Interviewer: The target is a PadR family transcriptional regulator from Alphaproteobacteria: MTRTRVPSPQTKKILSALLDEGDRGDYGYELIRRLGIKSGTLYPILMRLADQGFMEAEWRDPSPPGRPPRQVYRLTARGVELARQNPPELGRNVRASTGPATA

The starting nanobody, numbered sequentially along its chain, is: QVQLQESGGGLVQAGGSLRLSCAASGSIDSFENLDWDRQAPGKQRELVATISAIGITEYADSVKGRFTISRDNAKNTVYLQMNSLKPEDTAVYYCNAREETPDGPERNYWGQGTQVTVSS

Designer: All structures and binding effects here are predicted, and none has been measured.

Interviewer: What does F31Y+R98L do to the nanobody?

Designer: It is predicted to bind worse, with no reliable pose. In the starting design, Phe31 in CDR1 only grazes the target's Tyr43, while Arg98 in CDR3 rests against the target's Pro68, near the like-charged Arg67. Leucine removes that charge, but the pair brings no benefit.

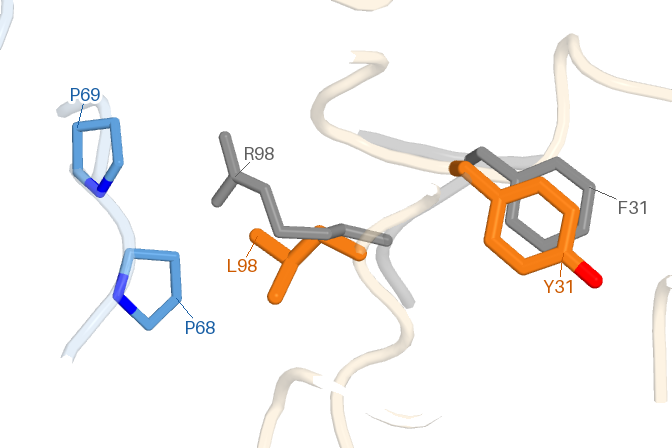
R98L and F31Y near the target's Pro68 and Pro69, with old side chains gray, new ones orange and target residues blue. Only one of the repeated predictions is pictured each time, with dashes for its possible hydrogen bonds; the text follows the consensus of the predictions, so the two can differ.

Interviewer: And R98F+P102D, both in CDR3?

Designer: Predicted binding is worse, and the pose is again uncertain. Pro102 lies against the target's Tyr29 and Arg33. Aspartate could in principle pair with that arginine, but it gives up proline's rigidity and nonpolar ring.

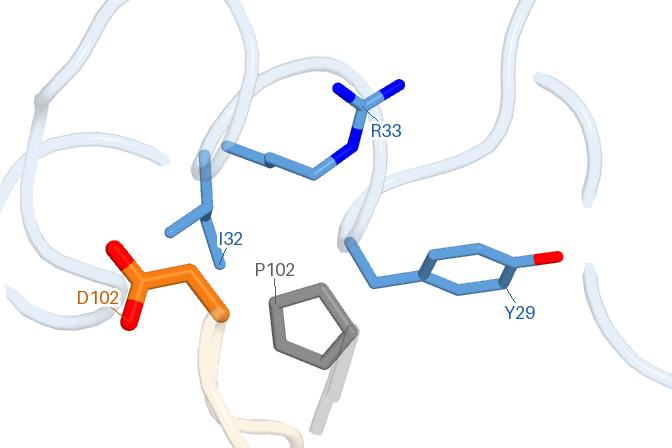
P102D with the target's Tyr29, Ile32 and Arg33, the variant laid onto the earlier pose.

Interviewer: How about S52D+R98Y?

Designer: That variant is predicted to bind far worse and has no dependable pose. It puts a charge in place of CDR2's Ser52, which hydrogen-bonds to the target's Gln71. All three variants so far replace Arg98, which suggests it is useful, although each has a second mutation.

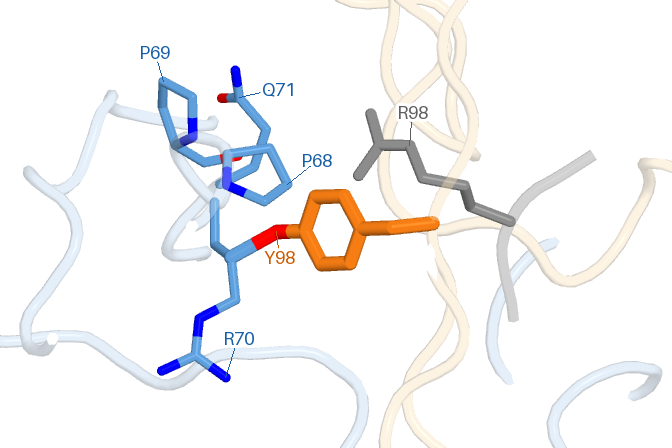
R98Y with the target's Pro68, Pro69, Arg70 and Gln71.

Interviewer: What happens with S30G+A53V?

Designer: It is predicted to bind far better and becomes the reference. In CDR2, Ala53 touches the target's Tyr43, while the larger valine also reaches Met47, plausibly covering more of that helix's hydrophobic face. In CDR1, Gly30 gives up serine's hydrogen bond to the target's Ser39 backbone and only skims the surface, perhaps letting the loop settle more easily. The binder's Ile54 loses some packing. Neither mutation can be credited alone.

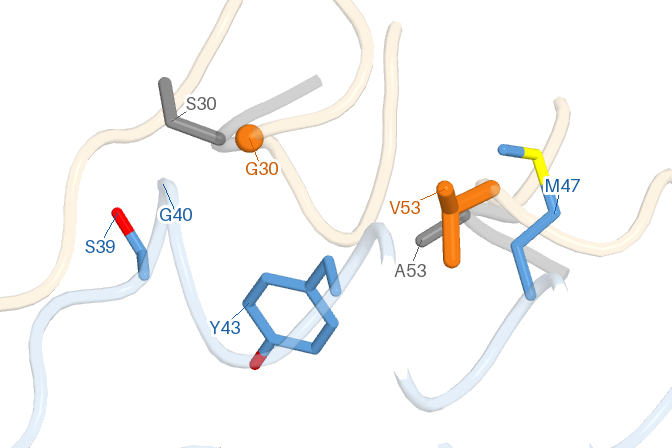
S30G and A53V with the target's Ser39, Gly40, Tyr43 and Met47.

Interviewer: With those two carried forward, what about D29W+I56P?

Designer: The prediction is for worse binding. Asp29 in CDR1 sits against the target's Pro44 and Met47, and tryptophan, despite its size, keeps only Met47. Pro56 still meets the target's Trp59, as isoleucine does, but may constrain the CDR2 backbone awkwardly.

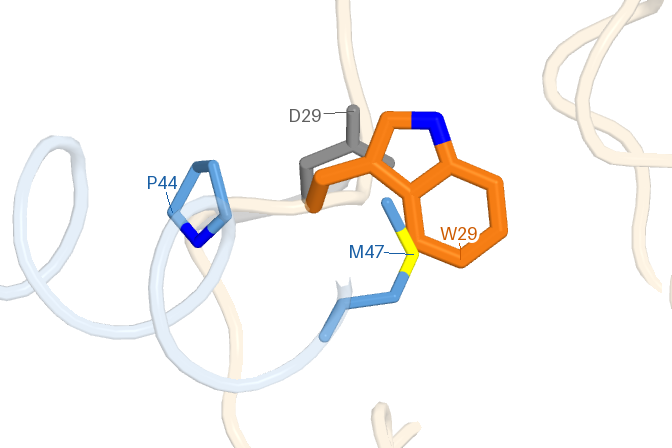
D29W with the target's Pro44 and Met47.

Interviewer: And E100R+P102M in CDR3?

Designer: This pair is expected to bind worse. Glu100 forms a salt bridge with the target's Arg70, so reversing its charge probably turns attraction into repulsion. Position 102 also moves from the target's Arg33 to Gly36.

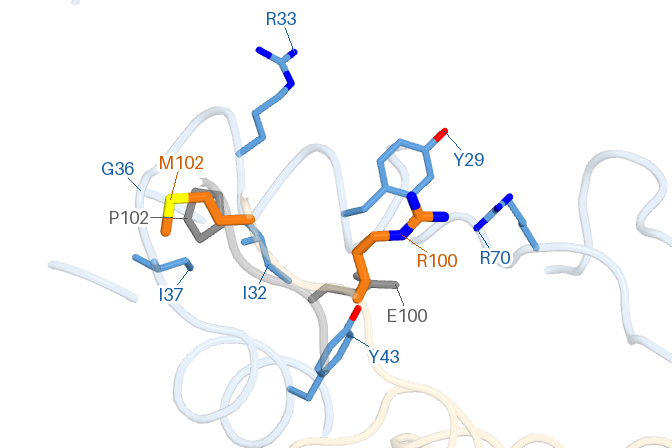
E100R and P102M among target residues including Tyr29, Arg33, Gly36 and Arg70.

Interviewer: How does I56T+R98G fare?

Designer: Worse, according to the prediction. Thr56 stays against the target's Trp59 and adds a hydrogen bond to Gln71. However, Gly98 loses arginine's light touch on the target's Pro68, and the binder's Glu100 loses its salt bridge, possibly because glycine loosens CDR3.

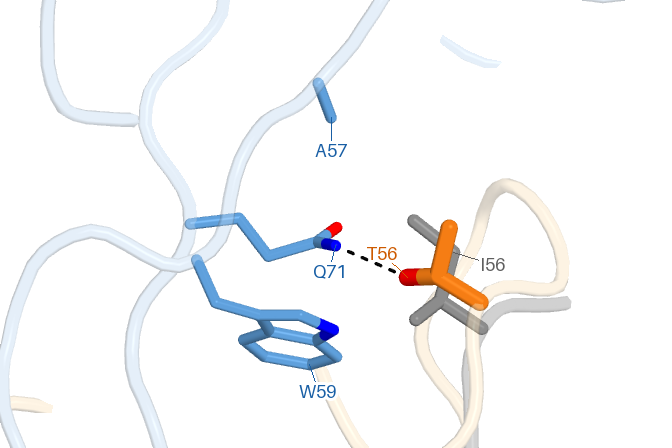
I56T with the target's Ala57, Trp59 and Gln71.

Interviewer: What about D29S+E32N in CDR1?

Designer: It is predicted to bind far worse, with no convincing pose. Besides Asp29, it replaces Glu32, which packs against and hydrogen-bonds to the target's Tyr43 and Tyr73. Asparagine is shorter and neutral, so it may struggle to reach both hydroxyls.

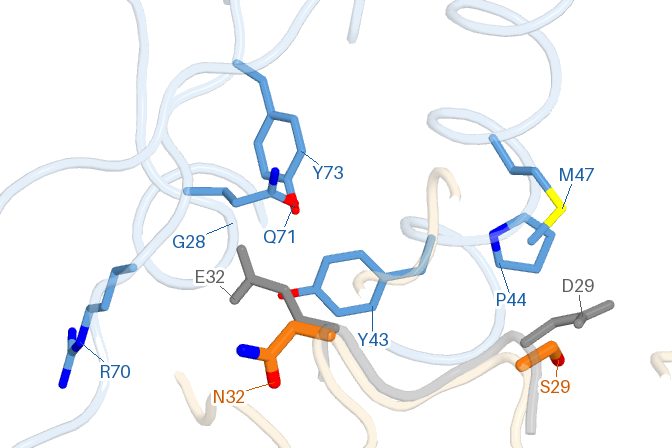
E32N and D29S among target residues including Tyr43, Pro44, Met47 and Tyr73.

Interviewer: And G30L+T101M?

Designer: Modelled binding is far worse. Like glycine, Leu30 just brushes the target's Ser39, Gly40 and Tyr43, and CDR3's position 101 has no lasting contact either way. The binder even gains a salt bridge from Glu106 to the target's Arg67, so the contacts don't explain the drop.

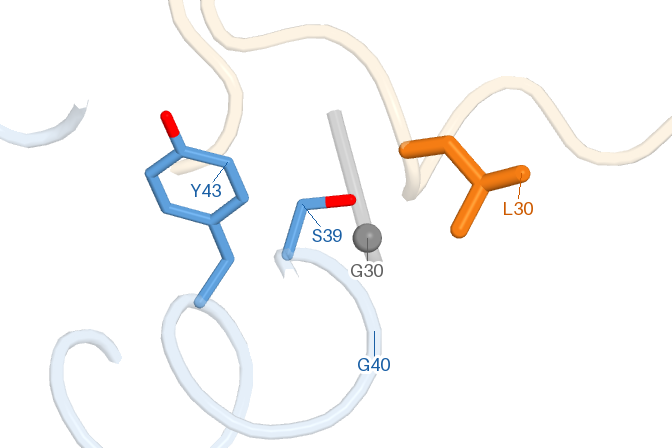
G30L with the target's Ser39, Gly40 and Tyr43.

Interviewer: What comes of N33H+E99D?

Designer: It is predicted to bind better and takes over as the reference. In CDR1, Asn33 hardly reaches the target's Trp59 and Gln71, whereas histidine's ring packs against both. In CDR3, Glu99 only grazes the target's Ser39, while the shorter aspartate hydrogen-bonds to it and lies against Tyr43.

The binder's Glu100 leaves the target's Tyr29 and switches its salt bridge from Arg70 to Arg67, which also gains backbone hydrogen bonds with the binder's Thr101 and Pro102. The gain may reflect this rearrangement as well as either new side chain.

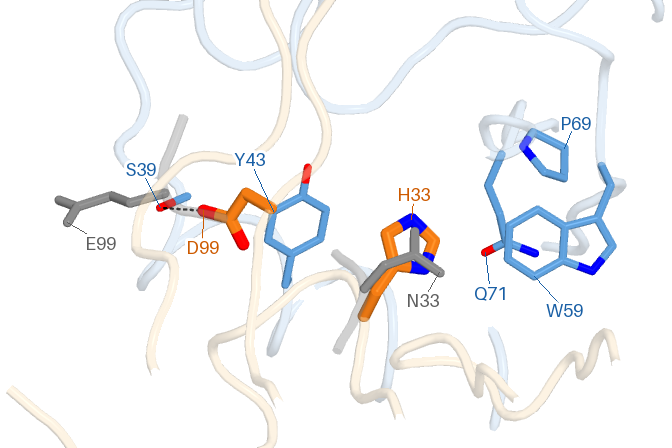
N33H and E99D with the target's Ser39, Tyr43, Trp59, Pro69 and Gln71.

Interviewer: With all four mutations in place, what does D29S+F31Y do?

Designer: Predicted binding is about the same, so the reference stays. Ser29 keeps the target's Met47 but loses Pro44, and Tyr31 grazes Tyr43 just as phenylalanine does. That points to E32N and R98L as the likelier causes of the earlier losses, though those variants had different backgrounds.

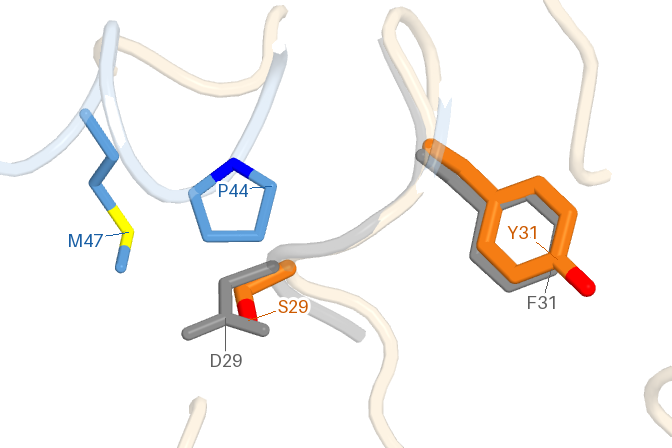
D29S and F31Y with the target's Pro44 and Met47.

Interviewer: How about G30D+T50G?

Designer: This variant is expected to bind far worse. Asp30 turns a light contact into a hydrogen bond with the target's Ser39, but Gly50 loses most of threonine's packing against Trp59. The binder's Ile54 and Ile56 also lose the target's Ala50 and Ala57, respectively. One new hydrogen bond seems poor compensation for a disturbed CDR2.

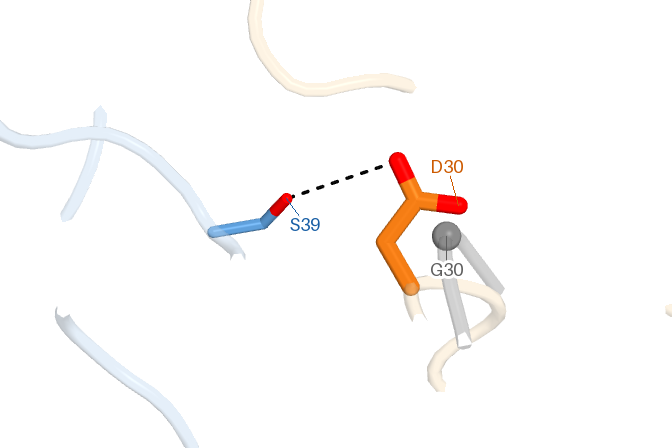
G30D with the target's Ser39, the old binder laid onto the new pose.

Interviewer: And I54T+P105W?

Designer: It is predicted to bind far worse, and its pose is unreliable. Ile54 nestles among the target's Ala50, Met55, Glu56, Ala57 and Tyr73, a largely nonpolar site that probably suits the smaller, polar threonine poorly. Pro105 has no lasting target contact, but replacing it could reshape CDR3.

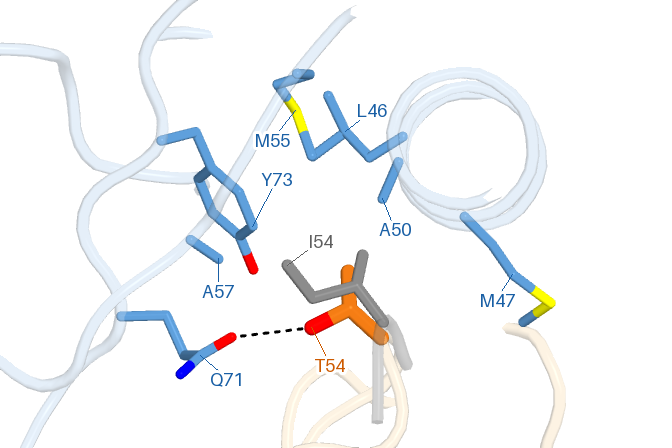
I54T among target residues including Ala50, Met55, Ala57 and Tyr73.

Interviewer: What about I56S+P102N?

Designer: The model predicts worse binding. Ser56 keeps the target's Trp59 and hydrogen-bonds to Gln71, but loses Ala57. Asn102 stays against the target's Tyr29, yet it and the binder's Thr101 both lose their backbone hydrogen bonds with Arg67, suggesting a less securely held loop.

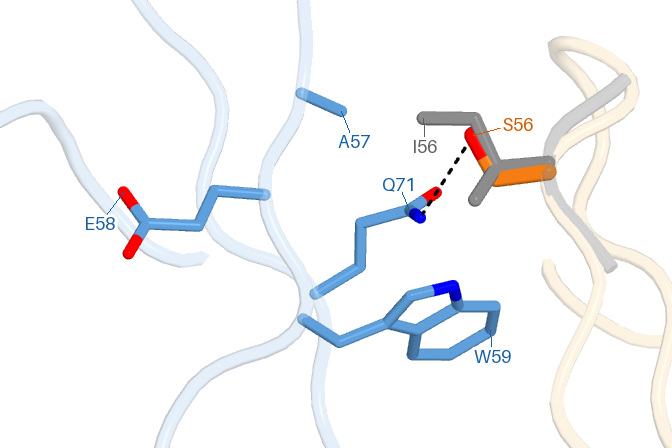
I56S with the target's Ala57, Glu58, Trp59 and Gln71.

Interviewer: What does G30I+E100W do?

Designer: Predicted binding becomes far worse. Ile30 presses against the target's Gly40, where glycine only skims. Trp100 finds the target's Tyr29 but cannot keep glutamate's salt bridge with Arg67. The neighbouring backbone bonds with Arg67 disappear, as does the binder's Ser52 bond to Gln71, and new salt bridges to the target's Arg70 apparently don't compensate.

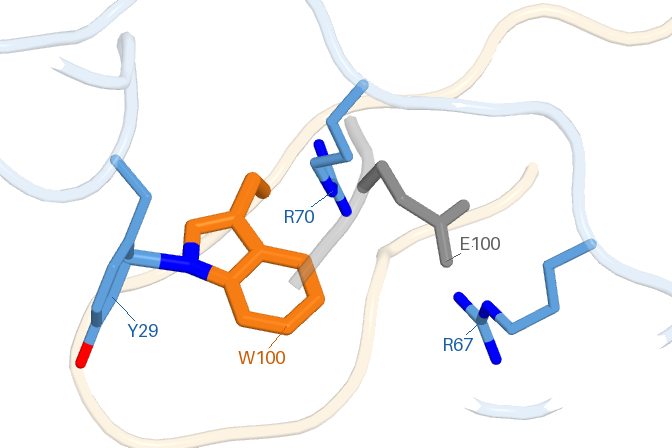
E100W with the target's Tyr29, Arg67 and Arg70, the old binder laid onto the new pose.

Interviewer: And T101N+P102V?

Designer: That pair is modelled to bind far worse. Both positions lose their backbone hydrogen bonds with the target's Arg67, and the binder's Glu100 loses its salt bridge. Asn101 just brushes the target's Tyr29, while Val102 shifts to Ile32 and Arg33. The original side chains may help by setting the loop's shape.

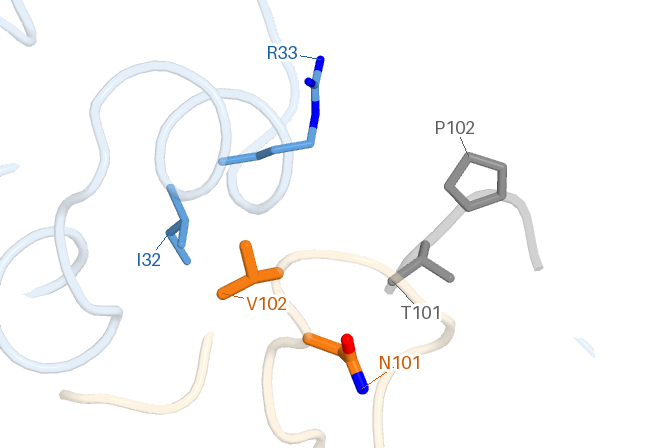
P102V and T101N with the target's Ile32 and Arg33, the old binder laid onto the new pose.

Interviewer: How does V53D+R98D fare?

Designer: Far worse in predicted binding, with no trustworthy pose. Aspartate replaces the valine covering the target's Tyr43 and Met47, where burying a charge would probably be costly. Arg98 only grazes the target's Pro68, so any role it has may be in supporting CDR3.

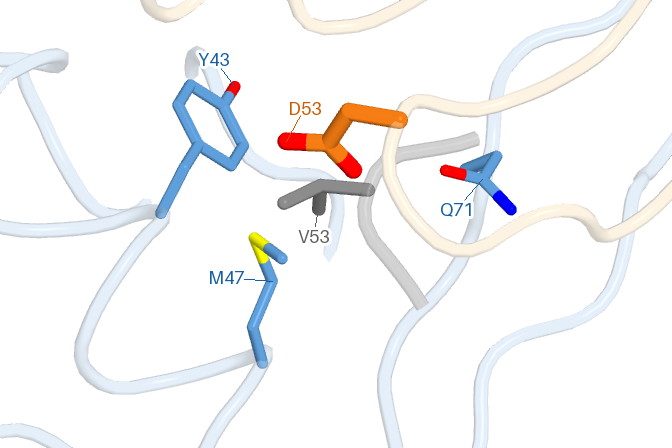
V53D with the target's Tyr43, Met47 and Gln71.

Interviewer: What about F31L+P102V?

Designer: It is expected to bind far worse. Leu31 loses phenylalanine's faint contact with the target's Tyr43, and Val102 trades Tyr29 and Arg67 for Ile32. The binder's Asp99 and Glu100 lose their bonds to the target's Ser39 and Arg67, respectively. Both P102V variants release Arg67, which casts suspicion on that mutation without isolating it.

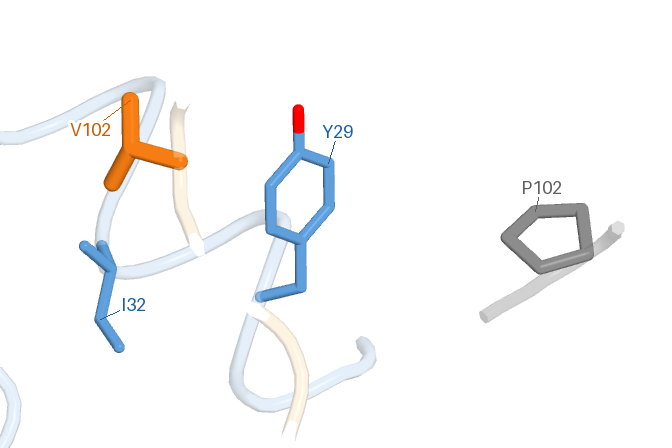
P102V with the target's Tyr29 and Ile32, the old binder laid onto the new pose.

Interviewer: And S52A+E58F?

Designer: This variant is predicted to bind far worse. Ala52 packs against the target's Trp59 and Gln71 but lacks serine's hydroxyl for bonding to Gln71. Phe58 keeps glutamate's contact with Trp59 and adds Pro69. Meanwhile, CDR3 loses its salt bridge and backbone bonds with the target's Arg67, so the extra packing seems to come at the expense of polar anchors.

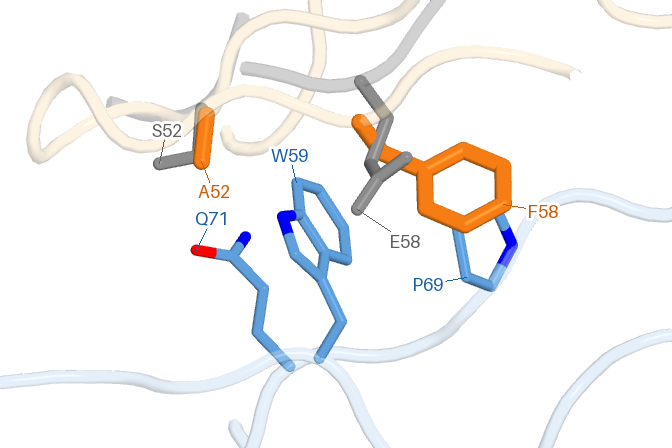
E58F and S52A with the target's Trp59, Pro69 and Gln71.

Interviewer: Which design comes out best overall?

Designer: The one carrying S30G+N33H+A53V+E99D. It is predicted to bind far better than the starting nanobody, with moderate confidence in its interface.

Its sequence is: QVQLQESGGGLVQAGGSLRLSCAASGSIDGFEHLDWDRQAPGKQRELVATISVIGITEYADSVKGRFTISRDNAKNTVYLQMNSLKPEDTAVYYCNARDETPDGPERNYWGQGTQVTVSS

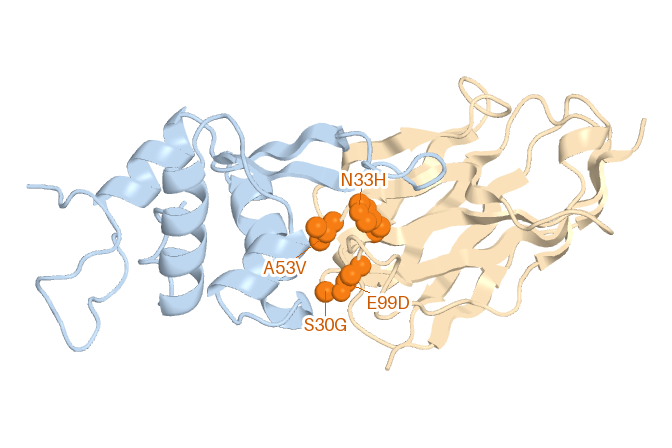
The final complex, with the target pale blue, the binder pale orange and side chains that differ from the start as orange spheres.

Interviewer: What does this target want from a binder?

Designer: Every variant pairs two mutations, so individual preferences are inferences. The predictions favor hydrophobic side chains in CDR2: Val53 over the target's Tyr43 and Met47, Ile54 between its Ala50, Met55 and Tyr73, and Ile56 along its Ala57 and Trp59. The binder's His33 and Thr50 add packing against Trp59.

Around these, they favor well-placed polar groups: the binder's Glu32 for the target's Tyr43 and Tyr73, Ser52 for Gln71, Asp99 for Ser39 and Glu100 for Arg67. They also favor keeping the binder's Thr101 and Pro102, which help hold that arginine, along with Arg98 and a glycine at position 30.

Binder positions 29 and 31 appear to tolerate serine and tyrosine. The predictions argue against bulk at 30, polar or charged residues at 53 and 54, losing the negative charge at 100, and extra contacts that cost CDR3 its hold on the target's Arg67.